Biochemist: This site on a Streptomyces acyl carrier protein sets greasy side chains beside acidic ones, so a binder must cover the first without stranding the charges of the second.

The target: MTPHTPLHGEAPLHHWLTTHLAVYLDRRPENIEASMPLAEHGMDSVGALSLCGDIEDDFGISIEPSLVWGCSTVAQLVDHLARRGVDPDRGPLHTPPPGPS

The starting minibinder: SIVERIIIKLLRFLIRRRSTIKRFIIFWIEEEGMSKEEVEELLKQLAEEFVERFKRKVEAEYGVDEDIEEAFDEVKEILVEYFLEIIPEVLQ

The predicted pose of the binder on its target:
Amino acid sequence: MTPHTPLHGEAPLHHWLTTHLAVYLDRRPENIEASMPLAEHGMDSVGALSLCGDIEDDFGISIEPSLVWGCSTVAQLVDHLARRGVDPDRGPLHTPPPGPS
Amino acid sequence: SIVERIIIKLLRFLIRRRSTIKRFIIFWIEEEGMSKEEVEELLKQLAEEFVERFKRKVEAEYGVDEDIEEAFDEVKEILVEYFLEIIPEVLQ
């Protein structure tokens, strides 16, 4: 039984974030808690820039550094992106950046 | 080559994110209260960390090689110059 199962449930967006965060934080994906703030995982400037850049590249959304740098969690980032029009069922392999919506 | 492709991907990633980098510099100055000199030092460290991460990926696949080391040293110089030239644009 692994406590590291992503909290995203069925959503590819949760998986996308967890996978990318694991790389930025130099951790295994199972060690990324979806409800824990990114700062408590040890997010640094390289990680924050990489995450913001990958979100822009894959989803076409510019997010504020304070959103990533502050107390945001994976769950909160998913919610923010969904409110910006990202389909939570999107994966990095299937979807061009969203058009205007 | 694969090394060149990885270096090009790193460069494209960071160059494409110029506006994002500007927003981070503004955040560091205005929200974190960093001086220009502190931001310059942070950007130099950022370039070094990106280079080290990509270099380690290449070395894991191909082993340690002096040509690879030299290529990433050159990339680091390019990234440092690139990052530092953004600061005047923010401060204008």
């Amino acid at each position: 039984m692994t406590p590291h199962t992503p909290l995203h449930g069925e959503a590819p967006l949760h998986h996308w974030l967890t996978t990318h965060l694991a790389v930025y934080l130099d951790r295994r994906p199972e060690n990324i808690e979806a409800s824990m703030p990114l700062a408590e995982h040890g997010m640094d400037s390289v990680g924050a820039l990489s995450l913001c850049g990958d979100i822009e590249d894959d989803f076409g959304i510019s997010i504020e550094p304070s959103l990533v740098w502050g107390c945001s969690t994976v769950a909160q980032l998913v919610d923010h992106l969904a409110r910006r029009g990202v389909d939570p069922d999107r994966g990095p392999l299937h979807t061009p950046p969203p058009g205007p919506s | 080559s694969i090394v060149e492709r990885i270096i090009i991907k790193l460069l494209r990633f960071l160059i494409r994110r110029r506006s994002t980098i500007k927003r981070f510099i503004i955040f560091w100055i205005e929200e974190e209260g960093m001086s220009k000199e502190e931001v310059e030092e942070l950007l130099k460290q950022l370039a070094e960390e990106f280079v080290e991460r990509f270099k380690r990926k290449v070395e894991a696949e191909y082993g340690v090689d002096e040509d690879i080391e030299e290529a990433f040293d050159e990339v680091k110089e390019i990234l440092v110059e690139y990052f530092l030239e953004i600061i005047p644009e923010v401060l204008q």

Structural biologist: Every structure and binding outcome here comes from prediction, not measurement. Each variant is compared with the template, the best design so far.

Biochemist: What about T20N with L46V?

Structural biologist: In binder helix 1, Thr20 touches target Leu49 and hydrogen-bonds to Glu56; in helix 2, Leu46 meets target Ser45 and Val46. The variant is a better predicted binder and becomes the template. Asn20 hydrogen-bonds to target Leu49's backbone and touches Cys52, while binder Val46 meets target Val46 and Leu49. Either substitution could be responsible.

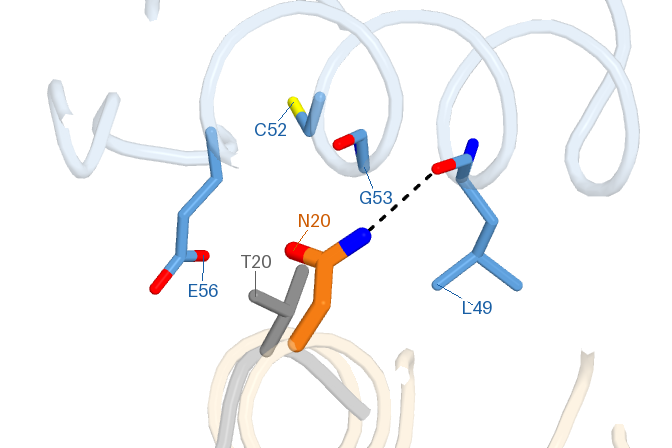
T20N near target Leu49, Cys52 and Glu56, with the old side chain gray, the new orange and target residues blue. The close-ups each come from a single predicted structure, whose polar contacts are dashed; only those that persist from model to model count as bonds in the text.

Biochemist: And R17Y, F24L and E49S?

Structural biologist: Binder Arg17 lies over target Gly53, pairing with Asp54 and Asp57. Binder Phe24 covers target Ala48, Leu49, Cys52 and Pro65, and binder Glu49 touches target Val46, near the like-charged Asp44. Predicted binding is far worse, with no reliable placement. Lost salt bridges and reduced hydrophobic cover are both plausible causes.

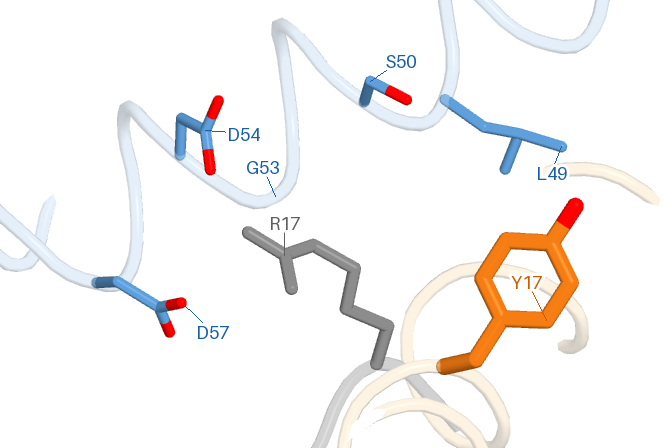
R17Y overlaid on the template's pose, near target Asp54 and Asp57.

Biochemist: F24R with L42I?

Structural biologist: Binder Phe24 covers that nonpolar patch; Leu42, in helix 2, only grazes target Ser45. This is a much poorer predicted binder, its position uncertain. Burying a charge probably costs most, though the substitutions aren't separated.

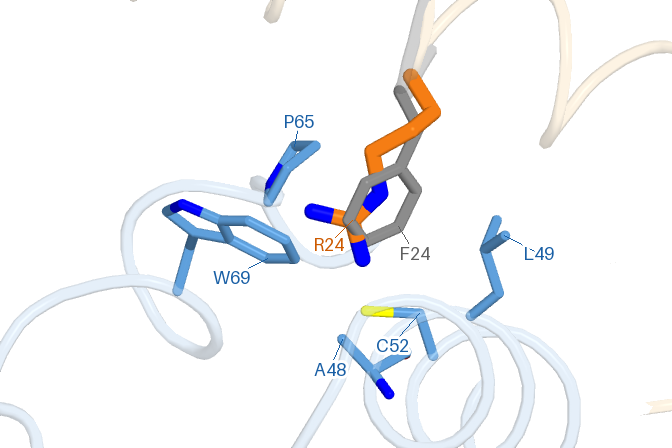
F24R overlaid on the template's pose, near target Leu49, Cys52 and Pro65.

Biochemist: F13W alone?

Structural biologist: Binder Phe13, in helix 1, has no consistent contact in this template. Predicted binding is essentially unchanged, so the template stays. Tryptophan finds no steady partner either.

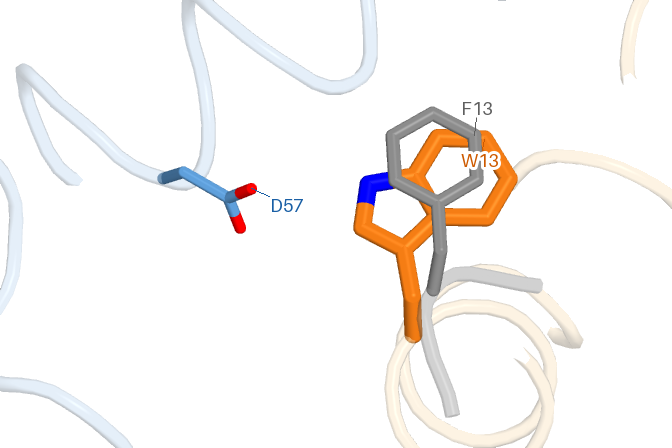
F13W near target Asp57.

Biochemist: R17T with F27Y?

Structural biologist: Binder Arg17 holds the two aspartates, and Phe27, further along helix 1, rests against target Pro65, Ser66 and Trp69. The variant is predicted to bind far worse and has no dependable pose. Threonine cannot form salt bridges, and tyrosine's hydroxyl may also fit badly.

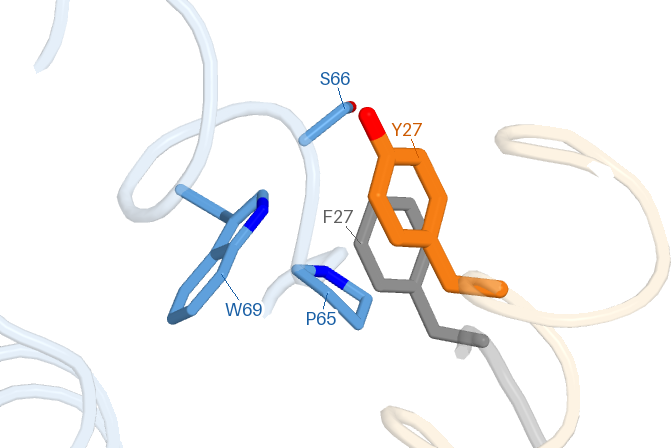
F27Y near target Pro65, Ser66 and Trp69.

Biochemist: F27M with E49H?

Structural biologist: Binder Phe27 sits by target Trp69, and binder Glu49 by target Val46 and Asp44. Together they give a poorer predicted binder. Its placement is too uncertain for contacts to explain why.

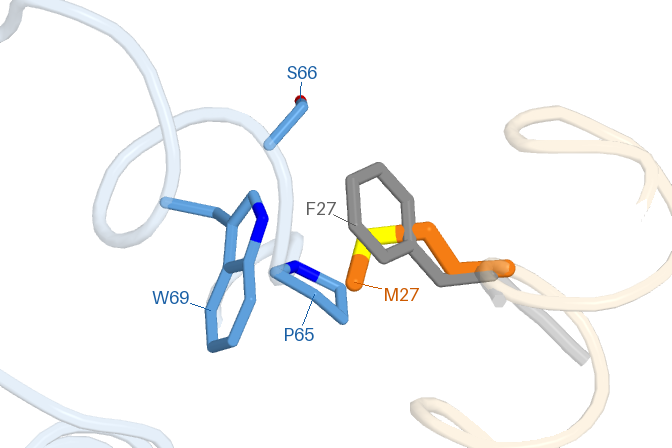
F27M overlaid on the template's pose, near target Pro65, Ser66 and Trp69.

Biochemist: F27L, W28S and E49Q?

Structural biologist: Besides those same two positions, this changes binder Trp28, which brushes target Ser45, Leu49 and Trp69. It is predicted to bind much worse, without a trustworthy pose. Removing two neighbouring rings may leave too little nonpolar surface.

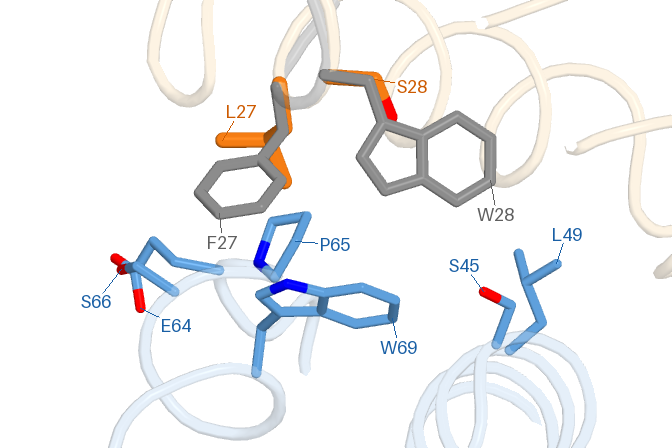
F27L and W28S overlaid on the template's pose, near target Ser45, Pro65 and Trp69.

Biochemist: R17N, E49L and R53D?

Structural biologist: Binder Arg17 pairs with target Asp54 and Asp57. Binder Glu49 and Arg53 both touch target Val46, and the arginine pairs with Asp44. The result is a far poorer predicted binder with no clear placement. Losing two positive charges and putting aspartate near an acid probably hurts.

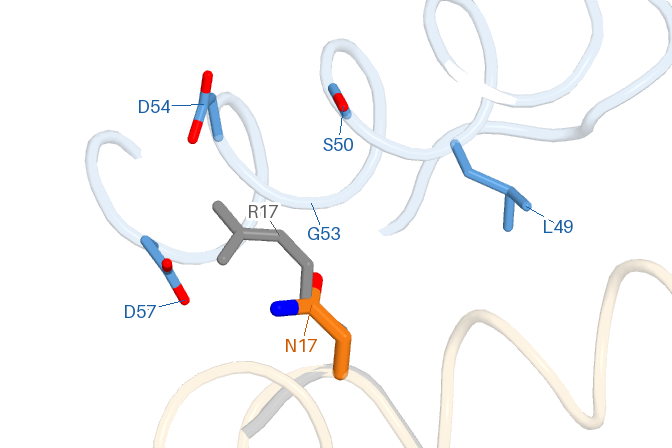
R17N overlaid on the template's pose, near target Asp54 and Asp57.

Biochemist: N20Q with E49W?

Structural biologist: Binder Asn20 bonds to target Leu49's backbone and touches Cys52; binder Glu49 borders target Val46. Predicted binding is much worse, and no convincing pose emerges. Both replacements are larger, so crowding is possible.

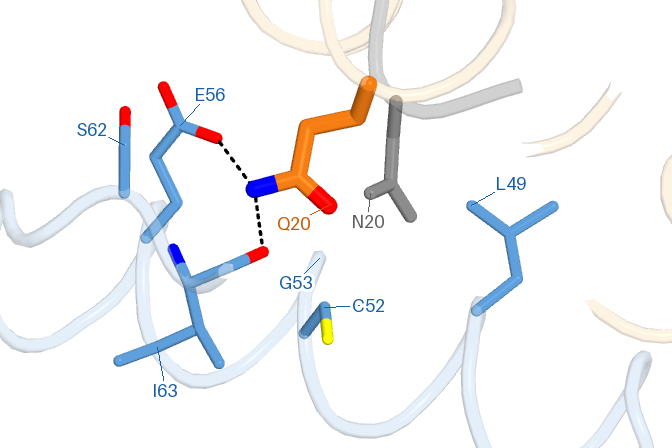
N20Q near target Leu49, Cys52 and Glu56.

Biochemist: F13W, N20T and F54A?

Structural biologist: Binder Phe13 and Phe54, the latter in helix 2, lack steady contacts, while Asn20 holds that backbone bond. This variant is predicted to bind far better and becomes the template. Trp13 now lies against target Ser50, Gly53 and Pro100 and hydrogen-bonds to Asp57. Binder Thr20 regains target Leu49 and Glu56, binder Ile21 returns to Leu49, and binder Arg17 trades Asp54 for Glu56. Ala54 makes no lasting contact. Since F13W alone changed little, the tryptophan seems to need one or both companion substitutions.

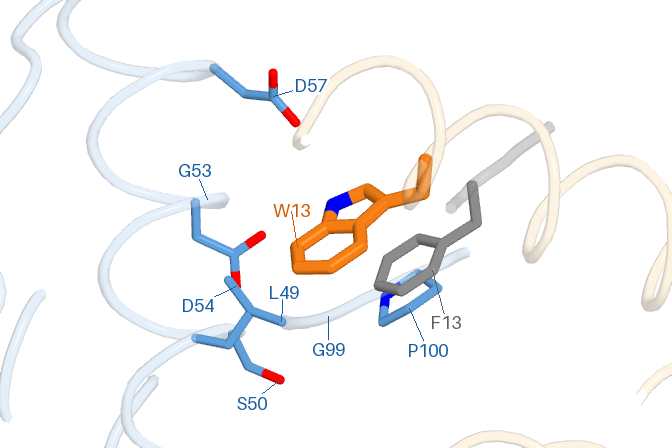
F13W near target Ser50, Gly53, Asp57 and Pro100.

Biochemist: R53W?

Structural biologist: Binder Arg53 pairs with target Asp44 and leans on Val46. The variant is predicted to bind worse. Tryptophan merely skims target Val23 and Ser50, apparently replacing neither the charge nor the packing.

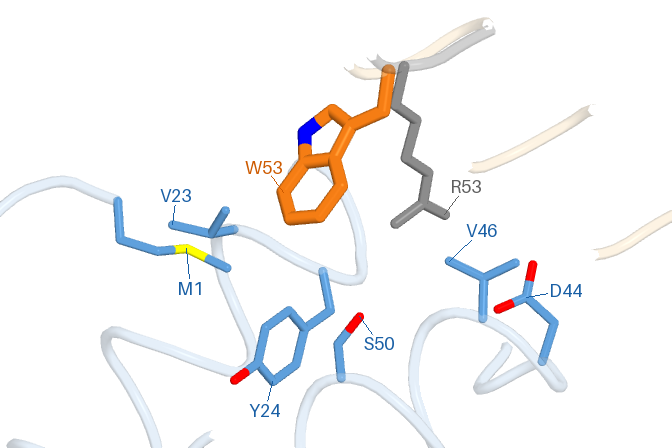
R53W near target Val23, Asp44, Val46 and Ser50.

Biochemist: W13Q?

Structural biologist: Binder Trp13 spans target Ser50, Gly53 and Pro100 while bonding to Asp57. Glutamine makes a far poorer predicted binder. It hardly reaches target Asp54, and binder Arg17 swings from Glu56 back to Asp54. Glutamine can donate hydrogen bonds too, so the broad ring probably matters, lying flat where glycine leaves room.

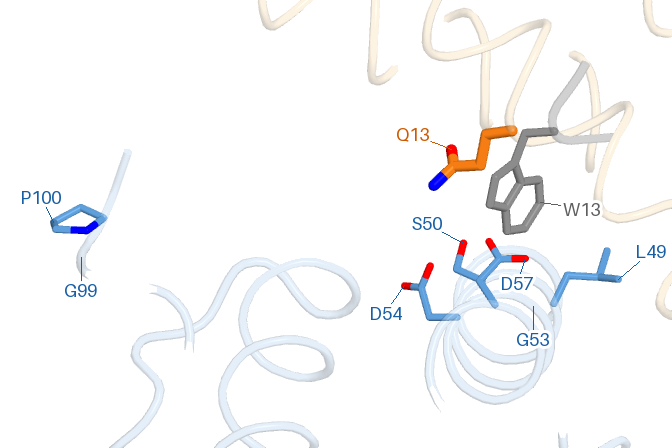
W13Q near target Ser50, Gly53, Asp54 and Asp57.

Biochemist: R17Y by itself?

Structural biologist: Binder Arg17 now crosses target Gly53 and pairs with Glu56 and Asp57. Predicted binding is far worse. Tyrosine touches target Ser50 and Gly53 and hydrogen-bonds to Asp54, while binder Trp13 shifts off Ser50 and Gly53 onto Leu49. The new ring seems to sacrifice two salt bridges and compete for the tryptophan's place.

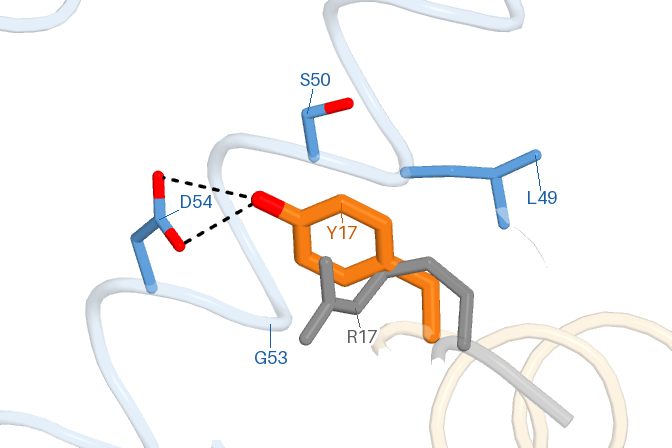
R17Y near target Ser50, Gly53 and Asp54, with the old binder overlaid on the new pose.

Biochemist: F50V?

Structural biologist: Binder Phe50, in helix 2, covers target Val46, Leu49 and Pro100. This is a much poorer predicted binder. Valine reaches only target Val46, and binder Trp13, Arg17 and Thr20 each lose a contact. New packing elsewhere doesn't appear to compensate, suggesting the ring also helps seat helix 1.

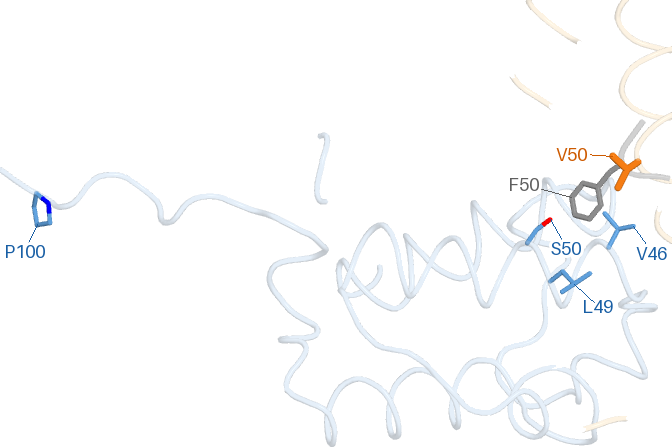
F50V near target Val46, Leu49 and Pro100.

Biochemist: R17G, F27E and R53T?

Structural biologist: Binder Arg17 and Arg53 pair with target acids, and binder Phe27 meets target Pro65, Ser66 and Trp69. The variant is predicted to bind far worse and cannot be placed with confidence. Lost salt bridges, a helix-weakening glycine and a charge against nonpolar rings could all contribute.

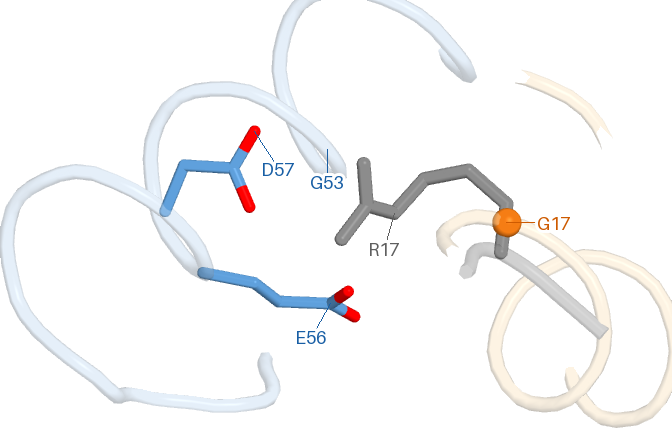
R17G overlaid on the template's pose, near target Gly53, Glu56 and Asp57.

Biochemist: F27M alone?

Structural biologist: Binder Phe27 still rests on target Pro65, Ser66 and Trp69. Methionine gives a better predicted binder and is kept. It retains all three contacts, and binder Trp28 now packs against target Ser45, perhaps because a flexible neighbour lets it settle. The earlier F27M variant also carried E49H and came from another template, so either difference might explain the contrast.

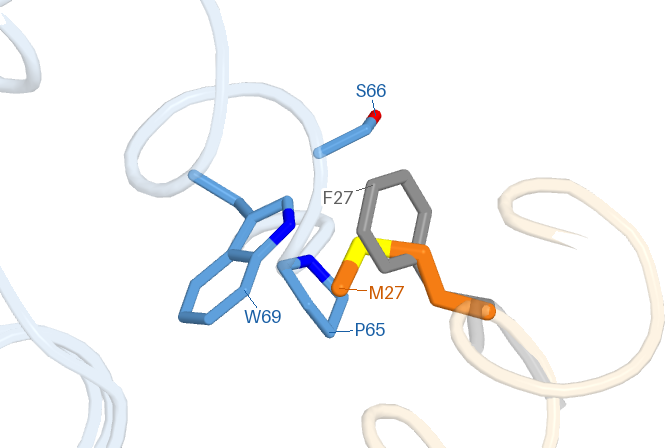
F27M near target Pro65, Ser66 and Trp69.

Biochemist: Which design comes out best?

Structural biologist: That last variant, carrying F13W, F27M, L46V and F54A. It is predicted to bind far better than the start, with a confidently modelled interface.

Its sequence: SIVERIIIKLLRWLIRRRSTIKRFIIMWIEEEGMSKEEVEELLKQVAEEFVERAKRKVEAEYGVDEDIEEAFDEVKEILVEYFLEIIPEVLQ

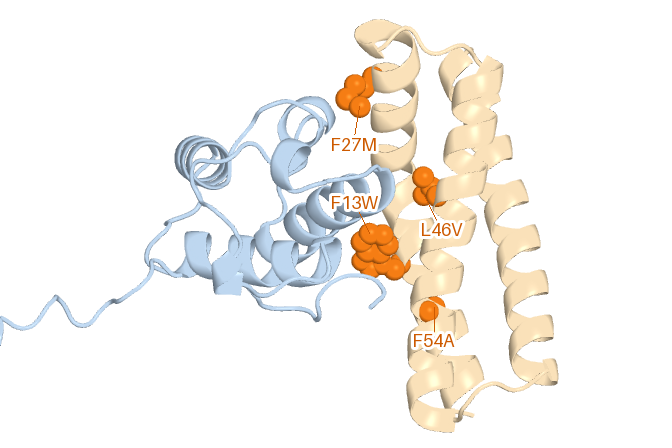
The final complex, target pale blue and binder pale orange, with side chains that differ from the start as orange spheres.

Biochemist: What does this target want from a binder?

Structural biologist: The predictions favor a hydrophobic centre with positive edges. Binder Phe24 and Phe50 cover target Leu49 and its surroundings, Trp13 lies over target Gly53 and bonds to Asp57, and flexible Met27 meets target Pro65 and Trp69. Binder Arg16, Arg17 and Arg23 pair with target Glu56 or Asp57, and small, polar Thr20 bonds to Glu56. Arginine beats tryptophan at binder position 53, though the final model keeps only its packing on target Val46.

On the binder, the predictions argue against shrinking the rings at 13 or 50 and against swapping Arg17 for an aromatic. Charges at 24 or 27 look unfavorable too, although that evidence comes only from combined substitutions.